The binder covers a surface made mostly of loops, where arginines and serines lie beside hydrophobic side chains, some supplied by nearby strand and helix segments. This surface belongs to a DUF4326 domain-containing protein from Streptomyces, and its partner is a 74-residue minibinder.

Target sequence: MTHTPRRIKRERTPGWRLVNATTNPLGAVIVDRSSRYGNPFTIALAQELGYEQPREAAIGAFDTWLDGNRDMWQSDEGDRRRERILSSLHLLRGRDLACTCDEDDACHADVLIRRANAPDADEWAARVRARVDRQRATAGLPPLAAATAGADNGGGQ

Starting binder sequence: MAEENIEKLREIAQVEYSEIDERFEVRPYDDKDLSVYAYRDGDKLRVKSNKDFLSKKQIELSEKVHYYLIEFFF

Predicted structure:
């Protein structure tokens, strides 16, 4: 049986459980802001900056940043945050993704579904890492792998 | 024991464990903007929230989270 990965809306009602919200035999993963997969580029910030379509702007920033662009967040923190997603993207493959967005709204989970389930996901991730390291080298920084050895805690402090 | 404690907390909050992030997220039903996280840091249980400043009620939740979830980790 083939299951197409879907978004599911995370509810905050008594009795709601992730395990019960999906019929996908591979299960579901929470990818909203509470998770390592969350979009660091908030809709609220896009509203403050005056975007006419703040949700779309926040999702576009996520897509561009995840693709390796450092312009919006030029720091080791941003690079490590992206790498936590890239290194665990394979765990999303084939699974439903739960977020708080309404089903009719665009959501960063749509980017995650596309990237995790793409046939070229591994090759794409390798290209992203190379692009990030080129930009880091221009900024006088070591390759990210050398800079982040031993810093892979899921807690985010 | 640990399961009973988690279910006690679920009376007042949504409680989900992420194996990927290795932490609980606790979302009280009566505060739509609050998330409280619990995770192991060495020999300690850390409890943090998504907010910089907490009300007295929110501090009480964080203490309950610590109390009810520590046996899951230790």
């Amino acid at each position: 049986m083939t299951h197409t990965p879907r978004r599911i809306k995370r509810e905050r009602t008594p009795g709601w459980r992730l395990v019960n919200a999906t019929t996908n035999p591979l299960g579901a993963v929470i990818v909203d802001r509470s998770s390592r997969y969350g979009n660091p580029f908030t809709i609220a910030l896009a509203q403050e900056l005056g975007y006419e379509q703040p949700r779309e702007a926040a999702i576009g920033a996520f897509d561009t940043w995840l693709d390796g662009n450092r312009d919006m967040w030029q720091s080791d923190e941003g690079d490590r945050r992206r790498e936590r997603i890239l290194s665990s993207l394979h765990l999303l493959r084939g699974r439903d993704l739960a977020c708080t967005c309404d089903e009719d709204d665009a959501c960063h989970a749509d980017v995650l579904i596309r990237r995790a389930n793409a046939p070229d996901a591994d090759e794409w991730a390798a290209r992203v890492r190379a692009r990030v390291d080129r930009q880091r080298a221009t900024a006088g920084l070591p390759p990210l792998a050398a800079a982040t050895a031993g810093a892979d805690n899921g807690g985010g402090q | 024991m640990a399961e009973e404690n988690i279910e006690k907390l679920r009376e007042i909050a949504q409680v989900e464990y992420s194996e990927i992030d290795e932490r609980f997220e606790v979302r009280p039903y009566d505060d739509k903007d609050l998330s409280v996280y619990a995770y192991r840091d060495g020999d300690k249980l850390r409890v943090k929230s998504n907010k910089d400043f907490l009300s007295k009620k929110q501090i009480e939740l964080s203490e309950k989270v610590h109390y009810y979830l520590i046996e899951f980790f230790f």

All structures and outcomes here are computed predictions, untested by experiment. Each design adds one or more binder mutations to the working design, meaning the best so far, and is compared with it.

What is the binding consequence of E25Q, in the binder's second strand?

Prediction: Reduced binding. E25 forms a salt bridge with target R10 and a hydrogen bond with target S34, though it lies near the target's negative D32. Glutamine keeps the size but drops the charge, and this design cannot be placed reliably on the target. It may give up the salt bridge without offering enough in return.

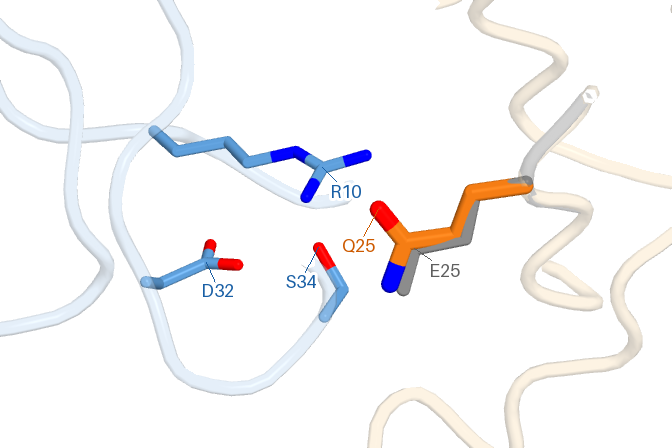
E25Q laid onto the earlier pose, with the old side chain gray, the new one orange, and target R10, D32 and S34 blue. The close-ups each come from a single predicted structure, whose polar contacts are dashed; some don't hold up in repeat predictions, and the text doesn't count them.

Would R27L, further along that strand, make the binder worse or better at binding the target?

Prediction: Far better. R27 lies against target R10 and R12, bringing positive charges together. Leucine touches the same arginines, probably fitting against their hydrocarbon stems without the repulsion. R27L enters the working design.

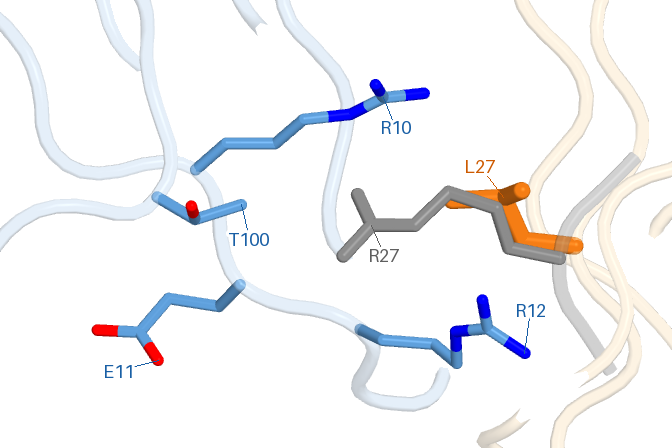
R27L beside target R10, E11, R12 and T100.

Could Q14W, in the first strand, give the binder a tighter hold?

Prediction: No, a much looser hold. Q14 hydrogen-bonds to the target's R10 and E11 backbone while resting on its W16. Tryptophan touches target R10, W16 and I30 but makes neither bond. Although binder D33 gains a salt bridge to target R33, binder E16 loses its packing with target L18 and I30, and binder E25 its salt bridge. The bulky ring seems to disturb its surroundings.

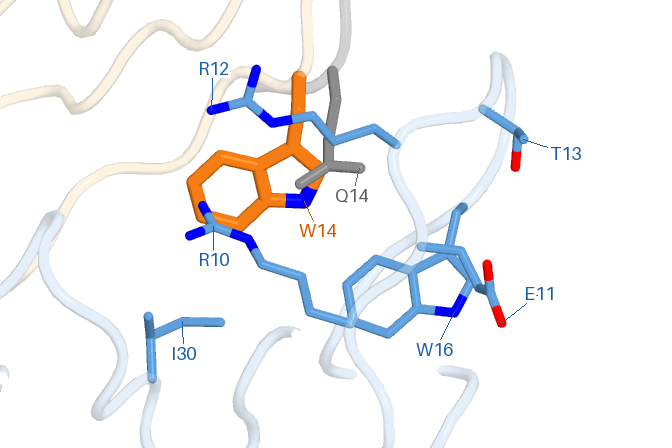
Q14W among target R10, E11, W16 and I30.

If the working design acquires the loop mutation L34F, which way does binding move?

Prediction: Probably nowhere; it stays about flat. Both residues hydrogen-bond to target R12 through their backbone, which may be why the side chain makes little difference. L34 stays.

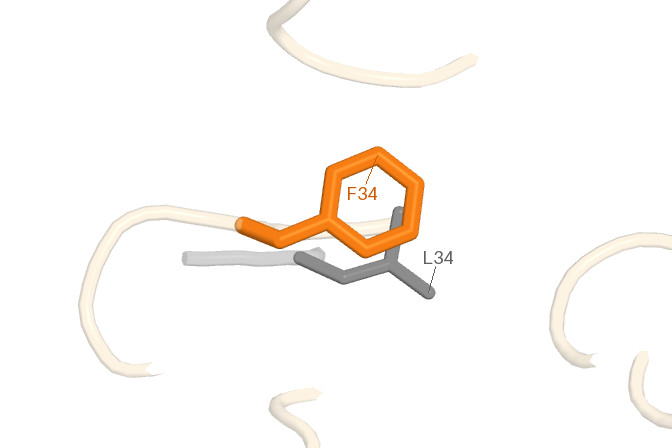
L34F, with no target residue near enough to draw.

How does E16D, in the first strand, fare against the target compared with the working design?

Prediction: It fares far worse. E16 lies along target R17, L18 and I30, forming a salt bridge to that arginine and a hydrogen bond to the leucine's backbone. With aspartate, no dependable binding arrangement emerges. The charge is the same, so a side chain one carbon shorter probably cannot reach these partners.

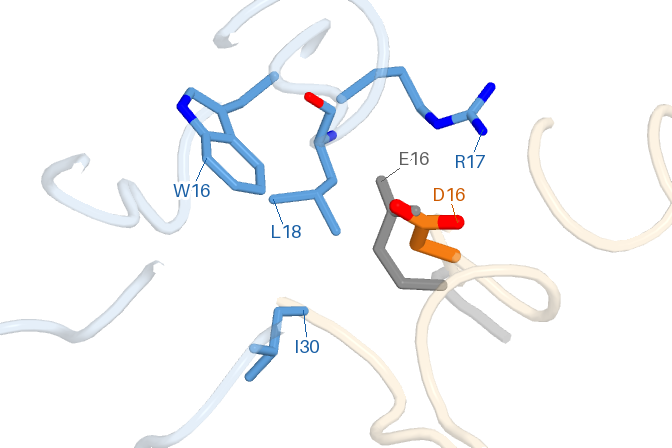
E16D laid onto the earlier pose, near target R17, L18 and I30.

Does I20W, in the loop between the first two strands, bind more tightly than the working design?

Prediction: No, much less tightly. I20 nestles among target V29, R36, Y37 and L91, and its backbone hydrogen-bonds to that arginine. Tryptophan touches target R36, S88 and L91 and loses the backbone bond. Binder E16, D21 and E25 also lose interactions, suggesting that the ring is too large for this mostly hydrophobic pocket and displaces the binder.

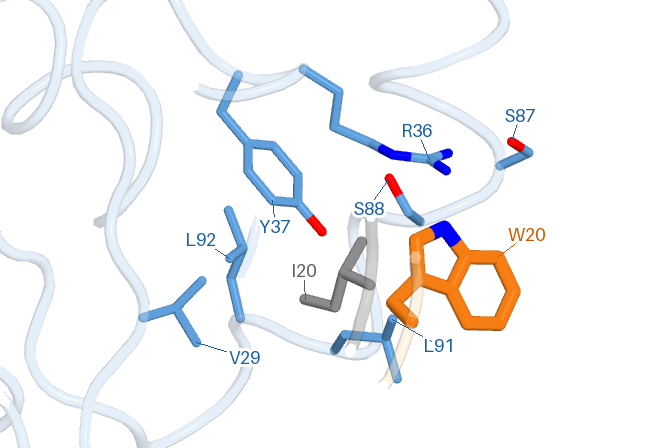
I20W among target V29, R36, Y37, S88 and L91.

What is the binding consequence of I20V at the same position?

Prediction: Reduced binding. Valine preserves the backbone bond and the contacts with target R36, Y37 and L91, but no longer reaches target V29. Binder D21 also stops resting against target R36. Being one carbon smaller than isoleucine, valine probably underfills the pocket.

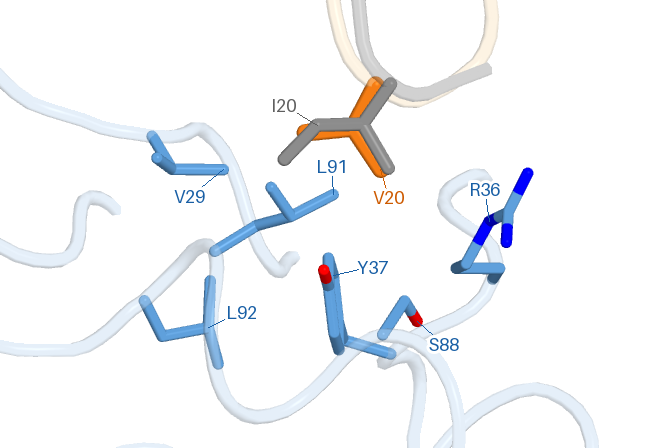
I20V among target V29, R36, Y37 and L91.

Would R23K in the second strand, together with S62L in the second helix, make binding worse or better?

Prediction: Better. Lysine keeps the hydrogen bond that arginine makes to the backbone of target S34, and in the new complex it also meets target Q157. Neither serine nor leucine at binder position 62 touches the target consistently, though leucine generally suits a helix better. The gain cannot be assigned to either mutation alone, and both are carried forward.

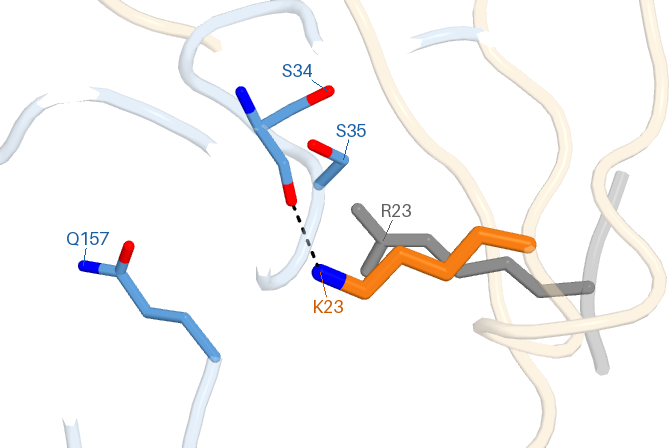
R23K near target S34, S35 and Q157.

Could E25F, in the second strand, give the binder a tighter hold?

Prediction: Yes, a tighter hold. Phenylalanine gives up the salt bridge to target R10 and the hydrogen bond to target S34. In exchange, its ring lies across target I30, S34 and S35, and its backbone bonds to target R10. These contacts, plus the removal of a negative charge near target D32, apparently repay the loss as glutamine does not. E25F joins the working design.

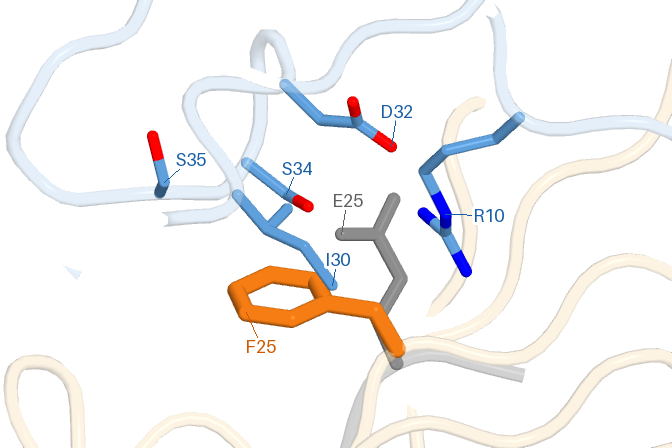
E25F beside target R10, I30, D32, S34 and S35.

If the working design acquires both K23R in the second strand and D31K in the following loop, which way does binding move?

Prediction: Sharply downward, most likely. K23 hydrogen-bonds to the target's S34 backbone and Q157, while the backbone of binder D31 bonds to target R12. Neither replacement keeps a lasting contact. Since earlier designs accommodate R23, a new positive charge near target R12 is a plausible cause, but the pair does not isolate it.

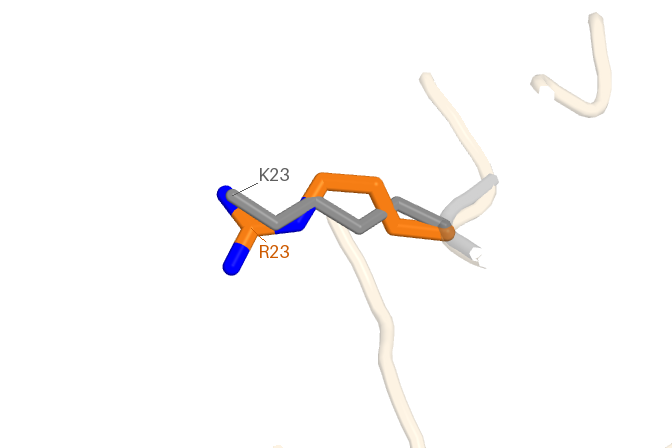
K23R with the old binder laid onto the new pose and no target residue near enough to draw.

How does L27W, in the second strand, fare compared with the working design?

Prediction: It fares worse. Leucine sits against target R10, R12 and T100, whereas tryptophan keeps the arginines and trades the threonine for target I30. Binder K23 loses its hydrogen bond to target S34, binder Y37 its contact with that serine, and binder F25 its backbone bond to target R10. The larger ring may push the strand out of position.

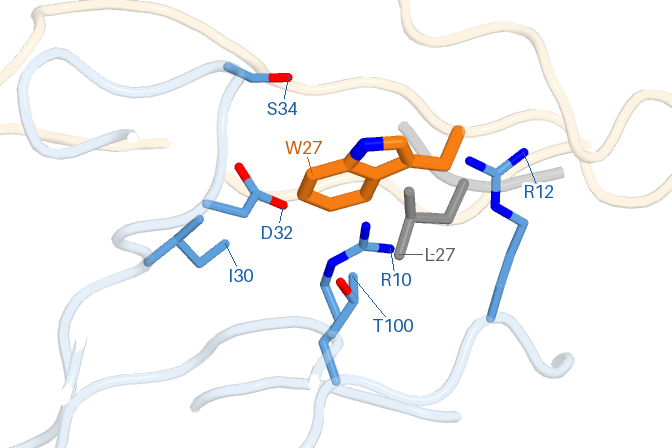
L27W among target R10, R12, I30, S34 and T100.

Does L34F, made in the loop of the present working design, make it bind more tightly?

Prediction: No, about as tightly. The backbone bond to target R12 again survives the swap, and the aromatic ring appears to add nothing in this setting either. The working design keeps leucine.

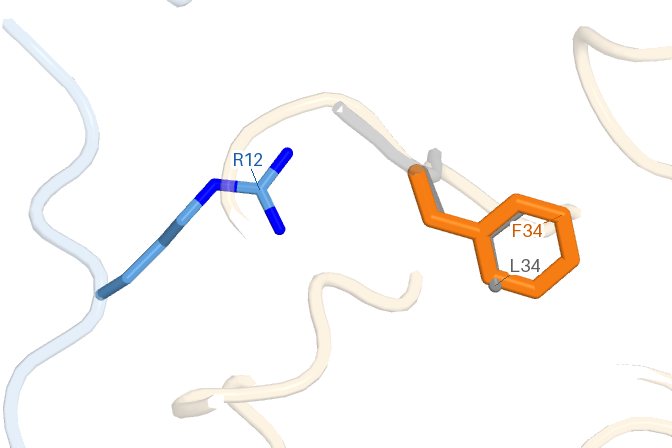
L34F beside target R12.

What is the binding consequence of Q14K, in the first strand?

Prediction: Greatly reduced binding. Lysine still bonds to the backbone of target E11 and touches target W16, but loses glutamine's hydrogen bond to target R10. Binder E16 also leaves target R17 to pair with target R10. A positive side chain cannot accept a hydrogen bond from arginine, and it seems to rearrange the nearby charge pairs.

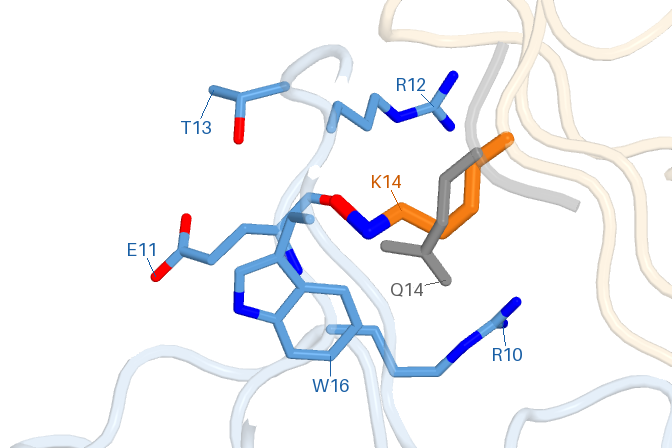
Q14K near target R10, E11 and W16.

Would R10K in the binder's first helix, combined with F25L in its second strand, make binding worse or better?

Prediction: Far worse. Binder R10 leans on target R17 despite their like charges, and lysine keeps the repulsion without that packing. L25 retains the backbone bond to target R10 and touches target I30 and S34, but misses target S35. Binder N50 gains a contact with target R33. Thinner packing at either mutated site could explain the decline, and their shares cannot be separated.

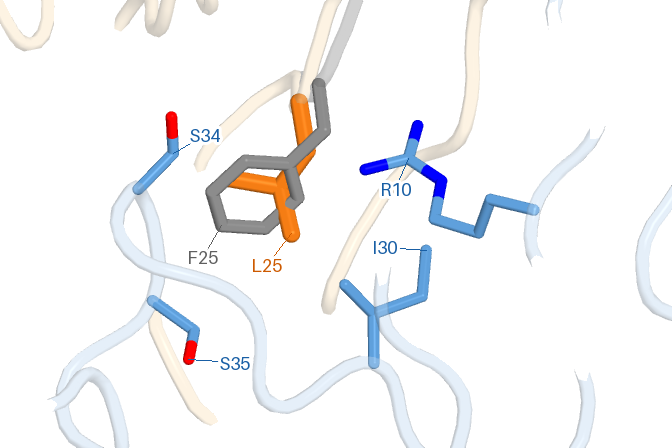
F25L beside target R10, I30, S34 and S35.

Could V15D, in the first strand, give the binder a tighter hold?

Prediction: No, a far looser hold. V15 only grazes target R17, yet the aspartate design has no trustworthy placement, so direct contacts do not explain the result. Valine favors strands and aspartate does not, so the mutation may destabilize the segment that presents binder Q14 and E16.

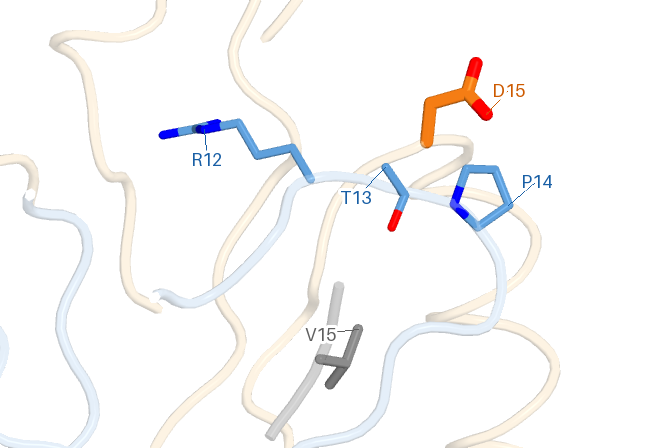
V15D laid onto the earlier pose, near target R12, T13 and P14.

If the working design acquires E16F, one position along, which way does binding move?

Prediction: Steeply downward, most likely. Phenylalanine can supply neither glutamate's salt bridge to target R17 nor its hydrogen bond to the backbone of target L18, and the binder's position becomes uncertain. Together with E16D, this suggests that the site needs both charge and reach.

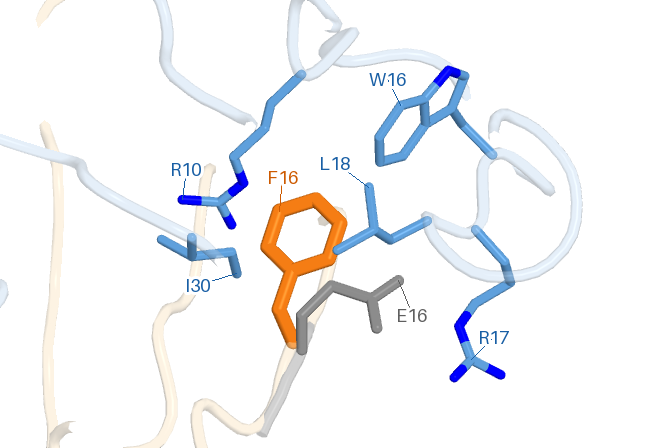
E16F laid onto the earlier pose, near target W16, R17, L18 and I30.

How does a design with R10L in the first helix and E16R in the first strand fare against the target?

Prediction: It fares far worse than the working design. Both original residues contact target R17, and no reliable complex emerges once they are replaced. Turning a salt bridge into a meeting of positive charges is a likely cause, consistent with the other mutations of binder E16, although R10L may contribute.

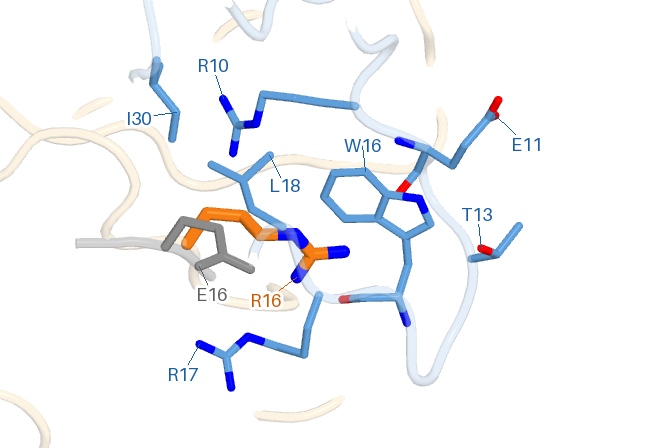
E16R laid onto the earlier pose, near target R10, W16, R17, L18 and I30.

The best design overall carries R23K, E25F, R27L and S62L. It is predicted to bind far better than the start, and its interface is modelled with confidence.

Final binder sequence: MAEENIEKLREIAQVEYSEIDEKFFVLPYDDKDLSVYAYRDGDKLRVKSNKDFLSKKQIELLEKVHYYLIEFFF

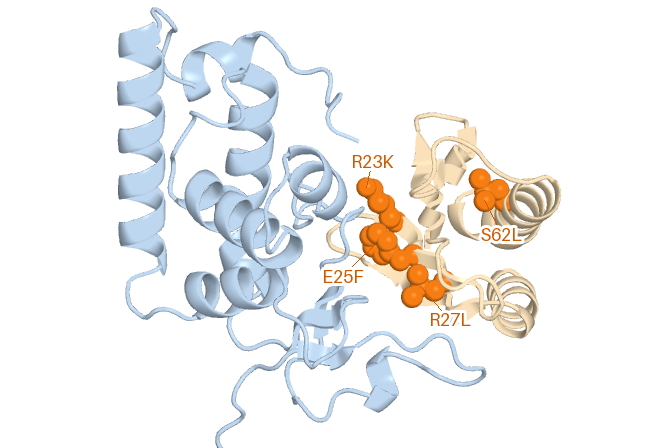
The final complex, with the target pale blue, the binder pale orange and the side chains that differ from the start as orange spheres.

The predictions favor a binder whose first two strands and adjoining loops carry the interface. On the first strand, they favor precise polar partners: Q14 to hydrogen-bond with the target's R10 and E11 backbone, and E16 to reach its R17 and L18 backbone, with valine kept between them. In the following loop, I20 suits the pocket formed by target V29, R36, Y37 and L91 better than valine or tryptophan does.

On the second strand, they favor hydrophobic side chains of matching size, with F25 across target I30, S34 and S35, and L27 against target R10 and R12. Binder K23 and L62 are supported only as a pair. The loop after this strand holds target R12 mainly through backbone bonds, and accepts leucine or phenylalanine at position 34.

The changes to avoid, by these predictions, are tryptophan at binder positions 14, 20 and 27, aspartate at 15, glutamine at 25, and shortening or removing the acid at 16. Positive charge facing the target's arginines is also disfavored at binder positions 14 and 27, and possibly at 31.